Client: The target is a DUF2314 domain-containing protein from Alphaproteobacteria, possibly just one domain of it: MREPSLELDGWCLDDAEQRQARAPDTFVIPSKKLRTKLSRGGLAQLLFLITVEDGEAPECERMWVVVRRRFPGGYLGVLDNDPTCIEKNHELWSGSEIPFEARHVIDVKPASRASLAIAGRKPRRPWAPALELGDGDDL

The starting minibinder is: MEVNDRELLRAALEALDPENLADAMRGREFSQRIKRGGELYEIEVEGKRASSIDEMVDGRMAVLILLS

This is the structural model for those sequences.
Amino acid sequence: MREPSLELDGWCLDDAEQRQARAPDTFVIPSKKLRTKLSRGGLAQLLFLITVEDGEAPECERMWVVVRRRFPGGYLGVLDNDPTCIEKNHELWSGSEIPFEARHVIDVKPASRASLAIAGRKPRRPWAPALELGDGDDL
Amino acid sequence: MEVNDRELLRAALEALDPENLADAMRGREFSQRIKRGGELYEIEVEGKRASSIDEMVDGRMAVLILLS
């Protein structure tokens, strides 16, 4: 499964494990066990890097995604809100499907009735053709 | 357990990564776990714009919660 990139997609994810390693006392993330045990309807907070102006540093924004599917080594989630900078970058919005890994996760929440409903919806913007996802585990 | 120590809150905000601090200053609501003195805390940031850490502390734009 292809990772998002600023060059191709106008956004990507920052590495939360690396952020914690650089600031272990001031950027603490959930355990690896918790970040690898997400299931359908679980919520993961991610660090989005979003291109807003060519030649400038991207904006960093924390947003929650609802897990839709789990694969060996990763997840597909759906973004449940529009970014604050949506007016400057239209590539990332509510209903976008987000590929991510445990290393990207800065916080988790358990599934709720609302998040399970969101997980059951067809994403308005799928990440990749389903054939590229292979035989991932259903969540 | 909300912590009412203003100097501890100031120190926690001053220790945030630059990107976390920028999010706080832009008025982004978020939570961040930190460790200090062997204790685990959560900083909860309100969605209010601020121009300085002093403004955040004086304006109660963030709270520190002891988790451990």

What site are we considering?

Consultant: A target loop around Ala23 to Val28, with a neighboring helix and strands. Every structure and binding outcome here is computed, and none is measured.

Client: What would you expect from R33H, in the binder's first strand? The starting design has no reliable docked position, so its contacts are unknown.

Consultant: Expect weaker binding, likely. The variant has no reliable position either, so contacts cannot explain the drop.

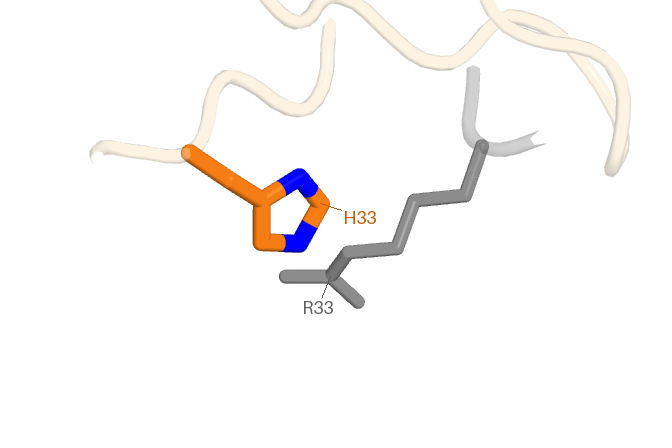
R33H, with no target residue close enough to draw; close-ups show old side chains gray, new ones orange and target residues blue. Throughout, dashed lines are the polar contacts of just the one model drawn; the discussion ignores those that don't recur across predictions.

Client: Does R33H together with D23E, in the second helix, gain or lose affinity?

Consultant: It loses predicted affinity, and its placement stays uncertain.

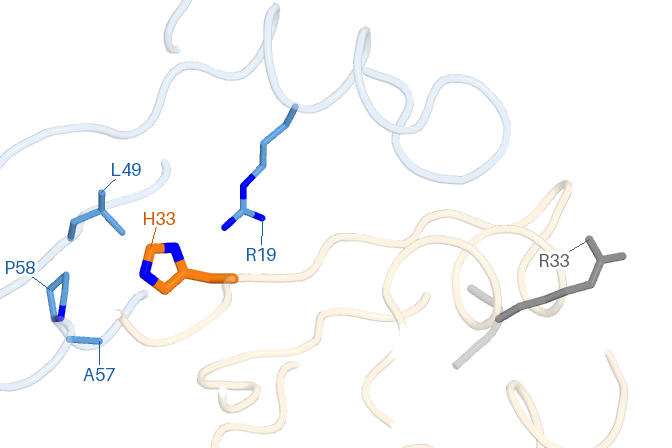
R33H with target Arg19, Leu49, Ala57 and Pro58.

Client: If F30Y and Q32M were made in the first strand, would binding suffer?

Consultant: Yes, modelled binding would suffer, again with no dependable interface to interpret.

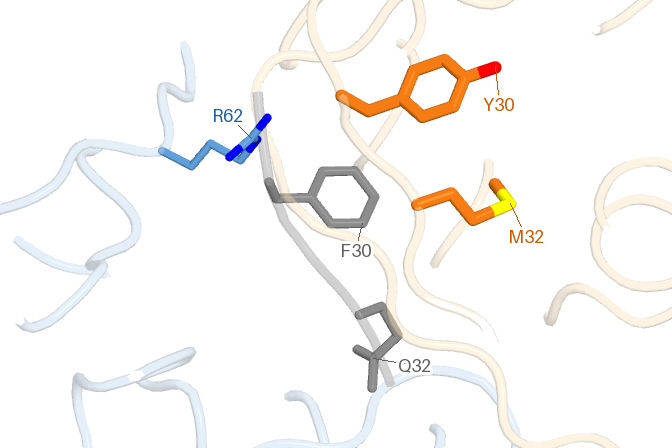
F30Y and Q32M with target Arg62.

Client: What would you expect from the loop replacement D17E, plus D23G and S31D?

Consultant: Expect weaker binding, for reasons the unresolved docking leaves open. The start remains the parent sequence, the best so far, on which each variant is built.

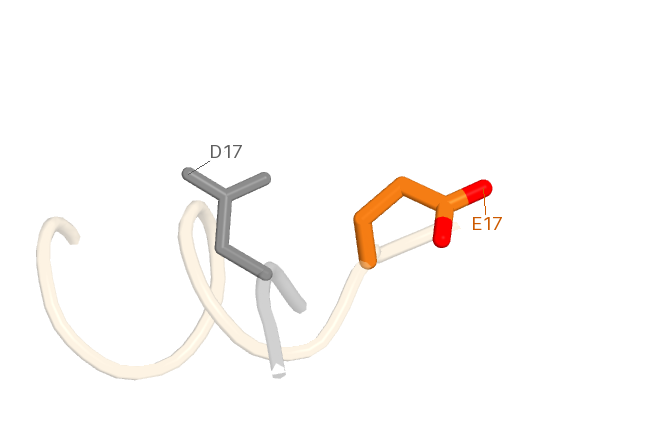
D17E, with no target residue near enough to show.

Client: Tell me whether N20D with D23E, both in the second helix, gains or loses affinity.

Consultant: It gains predicted affinity and docks convincingly. Binder Asp20 forms salt bridges with target Arg19 and Arg62, while Glu23 only grazes target Cys60, Glu61 and Arg62. A new negative charge between two arginines plausibly anchors the helix, though neither replacement is tested alone. Both enter the parent sequence.

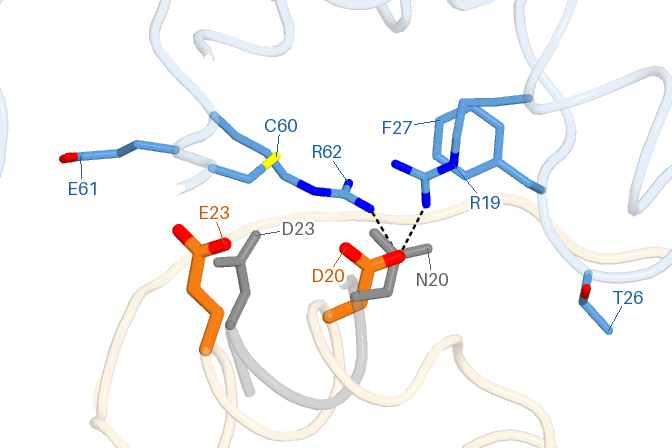
N20D and D23E with target Arg19, Cys60, Glu61 and Arg62.

Client: Would binding suffer with E23Y and K35H? Glu23 has those light contacts, and Lys35 makes a backbone-to-backbone hydrogen bond with target Asp25.

Consultant: Yes, predicted binding would suffer badly, leaving no trustworthy placement. This pair alone cannot show which replacement is responsible.

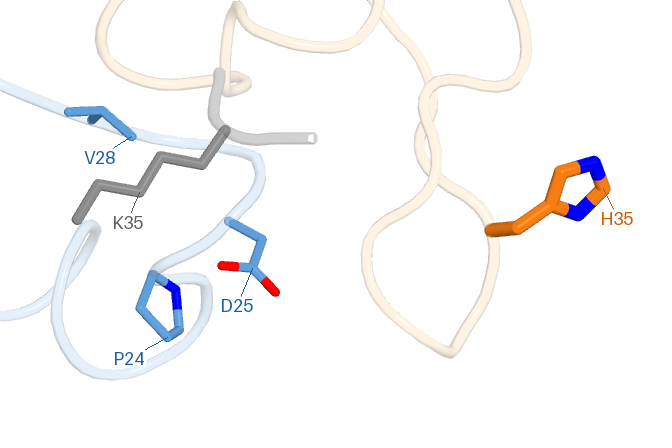
K35H overlaid beside target Pro24, Asp25 and Val28.

Client: What would you expect from D17L, E19L and I34M? Binder Asp17 pairs with target Arg19, Glu19 brushes target Cys60, and Ile34 rests against target Thr26.

Consultant: Expect much weaker binding, with no settled position. Removing two acids, including a salt-bridge partner, may contribute, as may swapping branched isoleucine for flexible methionine.

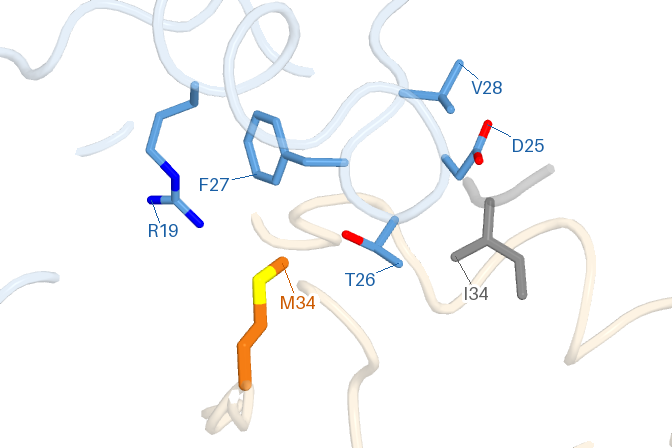
I34M overlaid beside target Asp25, Thr26 and Phe27.

Client: Does A15D with R33M gain or lose? Ala15, in the first helix, grazes target Thr26. Arg33 lies against target Val28, bonds with it backbone to backbone, and forms a salt bridge with target Asp107.

Consultant: It loses much of its predicted affinity, and docking becomes unreliable. Methionine cannot make that bridge, and aspartate may be awkward beside the target loop.

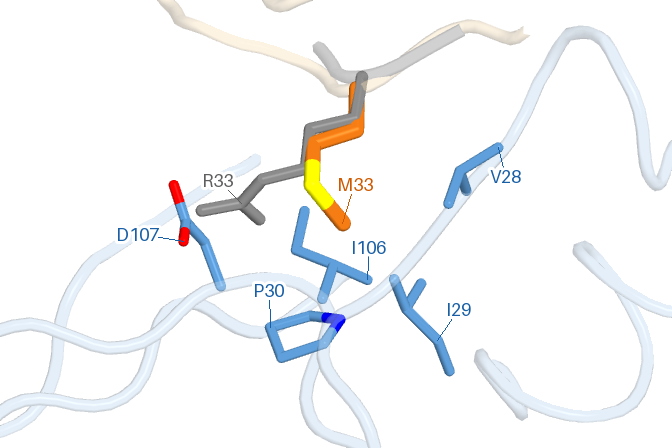
R33M overlaid beside target Val28 and Asp107.

Client: Would D20E, E23R and R28L hurt binding? Asp20 bridges both target arginines, Glu23 skims the target strand, and loop residue Arg28 meets target Glu61 through packing and a salt bridge, and target Thr84 through a hydrogen bond.

Consultant: Yes, severely, in the prediction, with no clear docking. Longer Glu20 might misplace its charge, and Arg23 might repel target Arg62.

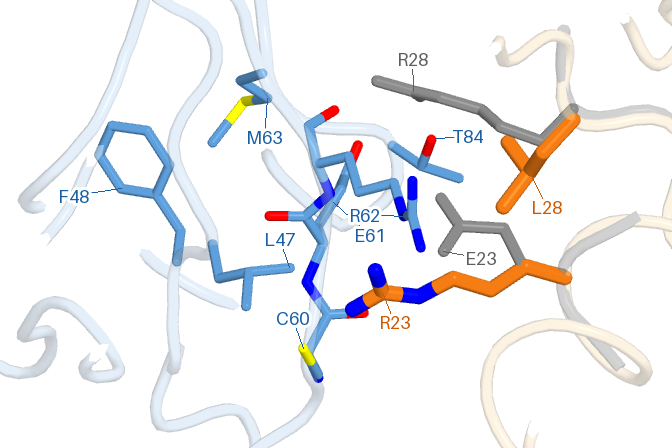
R28L and E23R overlaid beside target Glu61, Arg62 and Thr84.

Client: What would you expect from Q32L, K35F and L40S? Gln32 lies on target Phe27 and hydrogen-bonds to target Arg62 and the backbone of target Val28. Lys35 bonds to target Asp25, and Leu40, in the second strand, touches target Val28.

Consultant: Expect far weaker binding and no dependable placement. Leucine lacks glutamine's hydrogen-bonding amide, and serine offers little hydrophobic surface, but any of the three could matter.

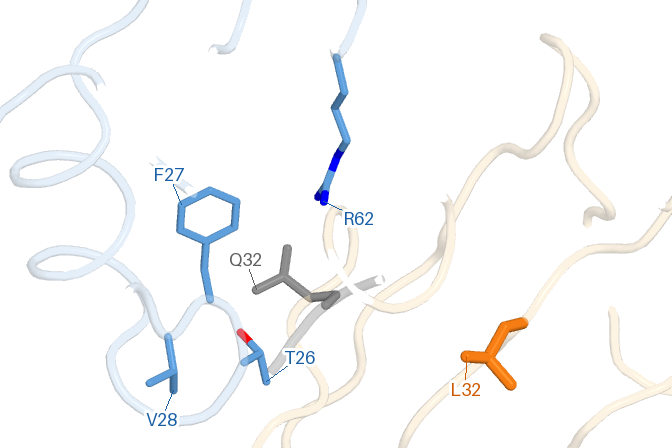
Q32L overlaid beside target Phe27, Val28 and Arg62.

Client: Tell me whether R28T with R33I gains or loses. Those arginines pair with target Glu61 and Asp107, respectively.

Consultant: It loses heavily in the prediction, and its position is uncertain. Neither salt bridge can form, although that does not establish that either is essential.

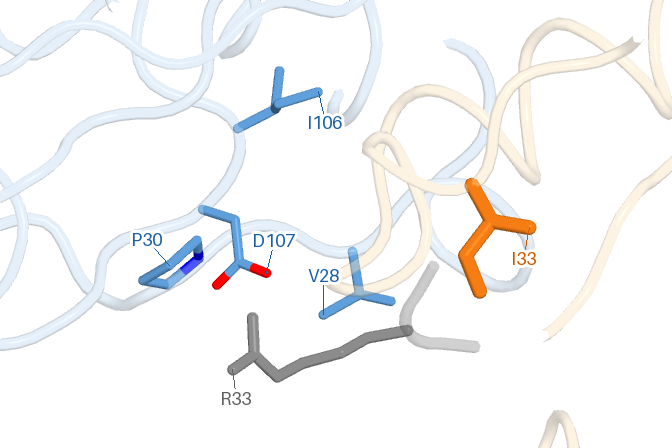
R33I overlaid beside target Val28 and Asp107.

Client: Would binding suffer from R33H alone in this parent sequence, where Arg33 contacts target Val28 and Asp107?

Consultant: Yes, modelled binding would suffer, without a reliable arrangement to inspect. Losing the charge pair may matter in this background.

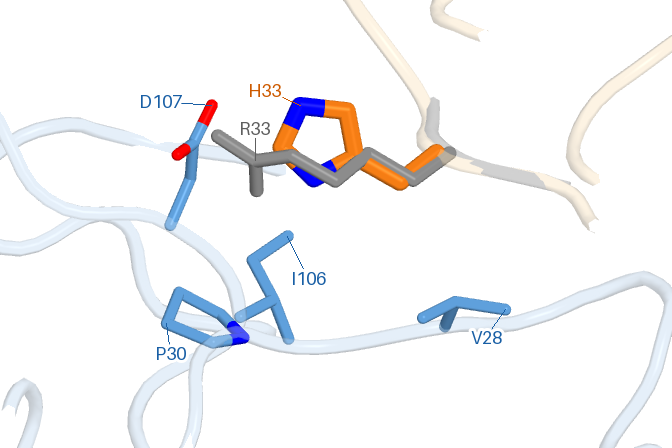
R33H with target Val28, Pro30, Ile106 and Asp107.

Client: What would you expect from D17E, R28P and R33H? The old residues form salt bridges with target Arg19, Glu61 and Asp107, respectively.

Consultant: Expect stronger binding, probably, although all three bridges go. Glu17 rests on target Ala23, Pro28 brushes target Thr84, and His33 keeps the backbone bond and packing with target Val28. Binder Glu19 now pairs with target Arg19, and Glu23 bonds to the backbone of target Arg62. Gln32 loses its bond to target Val28, but binder Glu42 no longer sits near the like-charged target Asp107. The interface seems to resettle, and no single replacement earns the credit. All three join the parent sequence.

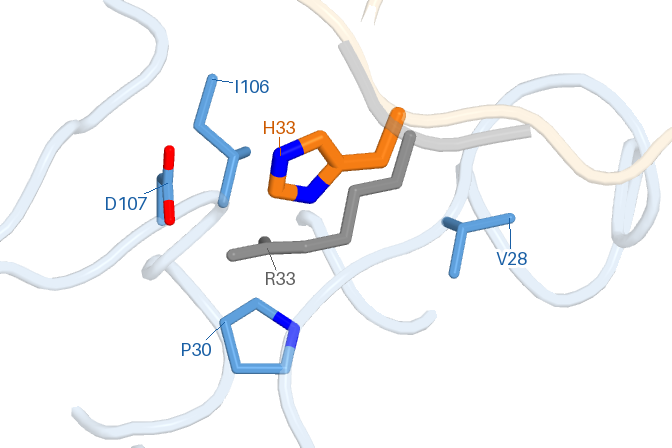
R33H with target Val28, Pro30, Ile106 and Asp107.

Client: Does E23Y alone gain or lose? Glu23 now lies against target Glu61 and Arg62, making a salt bridge with the latter and a hydrogen bond to its backbone.

Consultant: It gains a great deal of predicted affinity and becomes the parent sequence. Tyr23 gives up the bridge, keeps the hydrogen bond and extends the packing to target Cys60. Target Thr26 gains a hydrogen bond with binder Glu17 and loses one with Gln32. The ring probably covers this strand better. That casts suspicion on K35H in the earlier pair, though the background differs.

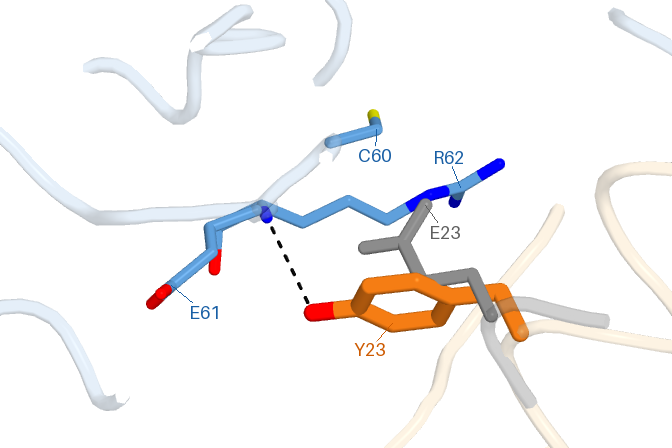
E23Y with target Cys60, Glu61 and Arg62.

Client: Would binding suffer with E19D and Y23W? Glu19 pairs with target Arg19, close to the like-charged target Asp14, and Tyr23 covers those three strand residues.

Consultant: Yes, predicted binding would fall sharply. Asp19 makes no lasting contact. Trp23 still lies on target Glu61 and Arg62, but loses the hydrogen bond and target Cys60. Aspartate may be too short, and tryptophan lacks tyrosine's hydroxyl.

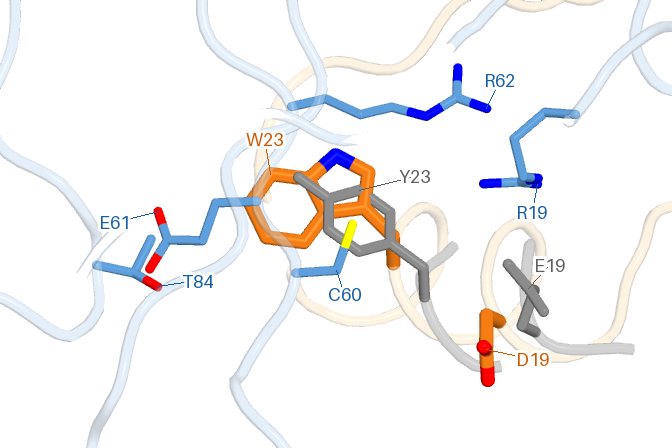
E19D and Y23W with target Arg19, Cys60, Glu61 and Arg62.

Client: What would you expect from K35N? Besides its backbone bond to target Asp25, Lys35 now leans on target Val28.

Consultant: Expect much weaker binding, with docking in doubt. Asparagine could make the same backbone bond, so the loss may reflect its shorter reach toward the valine or its lower preference for strands.

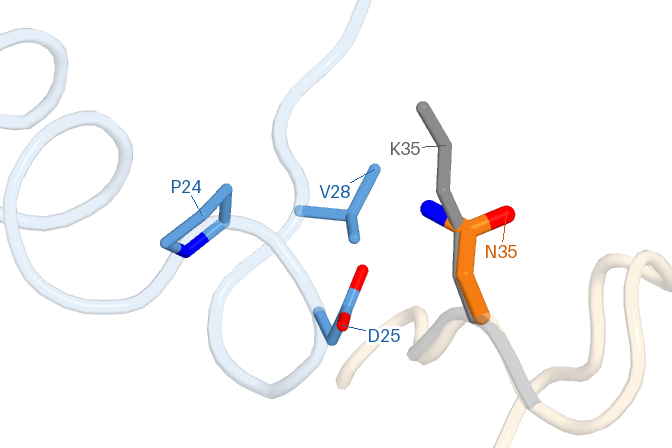
K35N overlaid beside target Pro24, Asp25 and Val28.

Client: Does combining E17W, Q32N and K35R gain or lose? Glu17 contacts target Ala23 and Thr26, Gln32 contacts target Phe27 and Arg62, and Lys35 contacts target Asp25 and Val28.

Consultant: Predicted affinity drops steeply. Trp17 keeps the alanine contact but loses the bond to target Thr26. Asn32 bonds to target Arg62 and the backbone of target Thr26, yet leaves target Phe27. Arg35 keeps only its backbone bond, and binder Glu19 loses its salt bridge. Several losses probably add up.

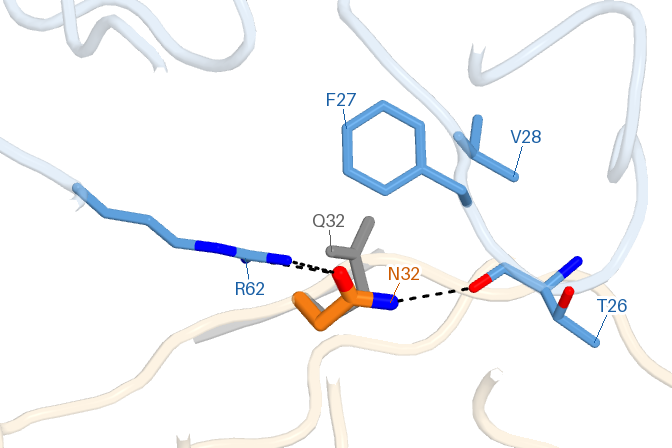
Q32N with target Thr26, Phe27, Val28 and Arg62.

Client: Which design ranks highest overall?

Consultant: The one carrying D17E, N20D, D23Y, R28P and R33H, with a confidently modelled interface and far better predicted binding than the start: MEVNDRELLRAALEALEPEDLAYAMRGPEFSQHIKRGGELYEIEVEGKRASSIDEMVDGRMAVLILLS

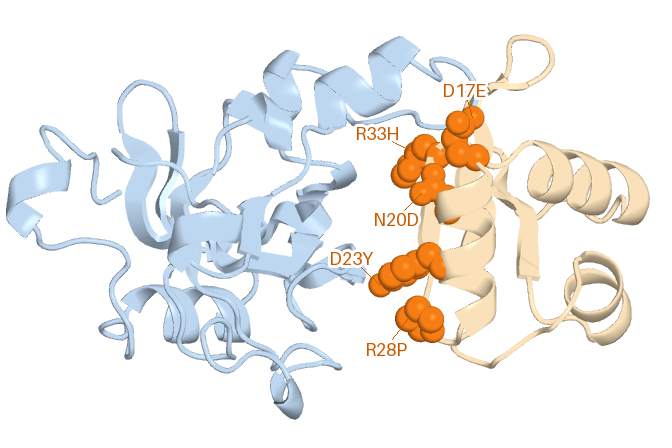
The final complex, target pale blue and binder pale orange, with side chains that differ from the start as orange spheres.

Client: What does this target want from a binder?

Consultant: The predictions favor two adjoining patches. On the binder's second helix, acidic Glu19 and Asp20 meet target Arg19, Asp20 also reaches target Arg62, and Tyr23 supplies aromatic packing and a hydrogen bond along target Cys60 to Arg62. Nearby, Glu17 bonds to target Thr26.

On the first strand, His33 and Lys35 pair backbones with target Val28 and Asp25, and both join hydrophobic Leu40 around that valine. Gln32 spans target Phe27 and Arg62, Phe30 and the Ser31 backbone also engage that arginine, and Ile34 covers target Thr26.

Single replacements most clearly support tyrosine over glutamate at binder position 23 and lysine over asparagine at 35, while His33 is favored only alongside Glu17 and Pro28. Less certainly, since the changes come in groups, the predictions disfavor resizing the acids at 19 and 20, tryptophan or arginine at 23, and replacing Gln32.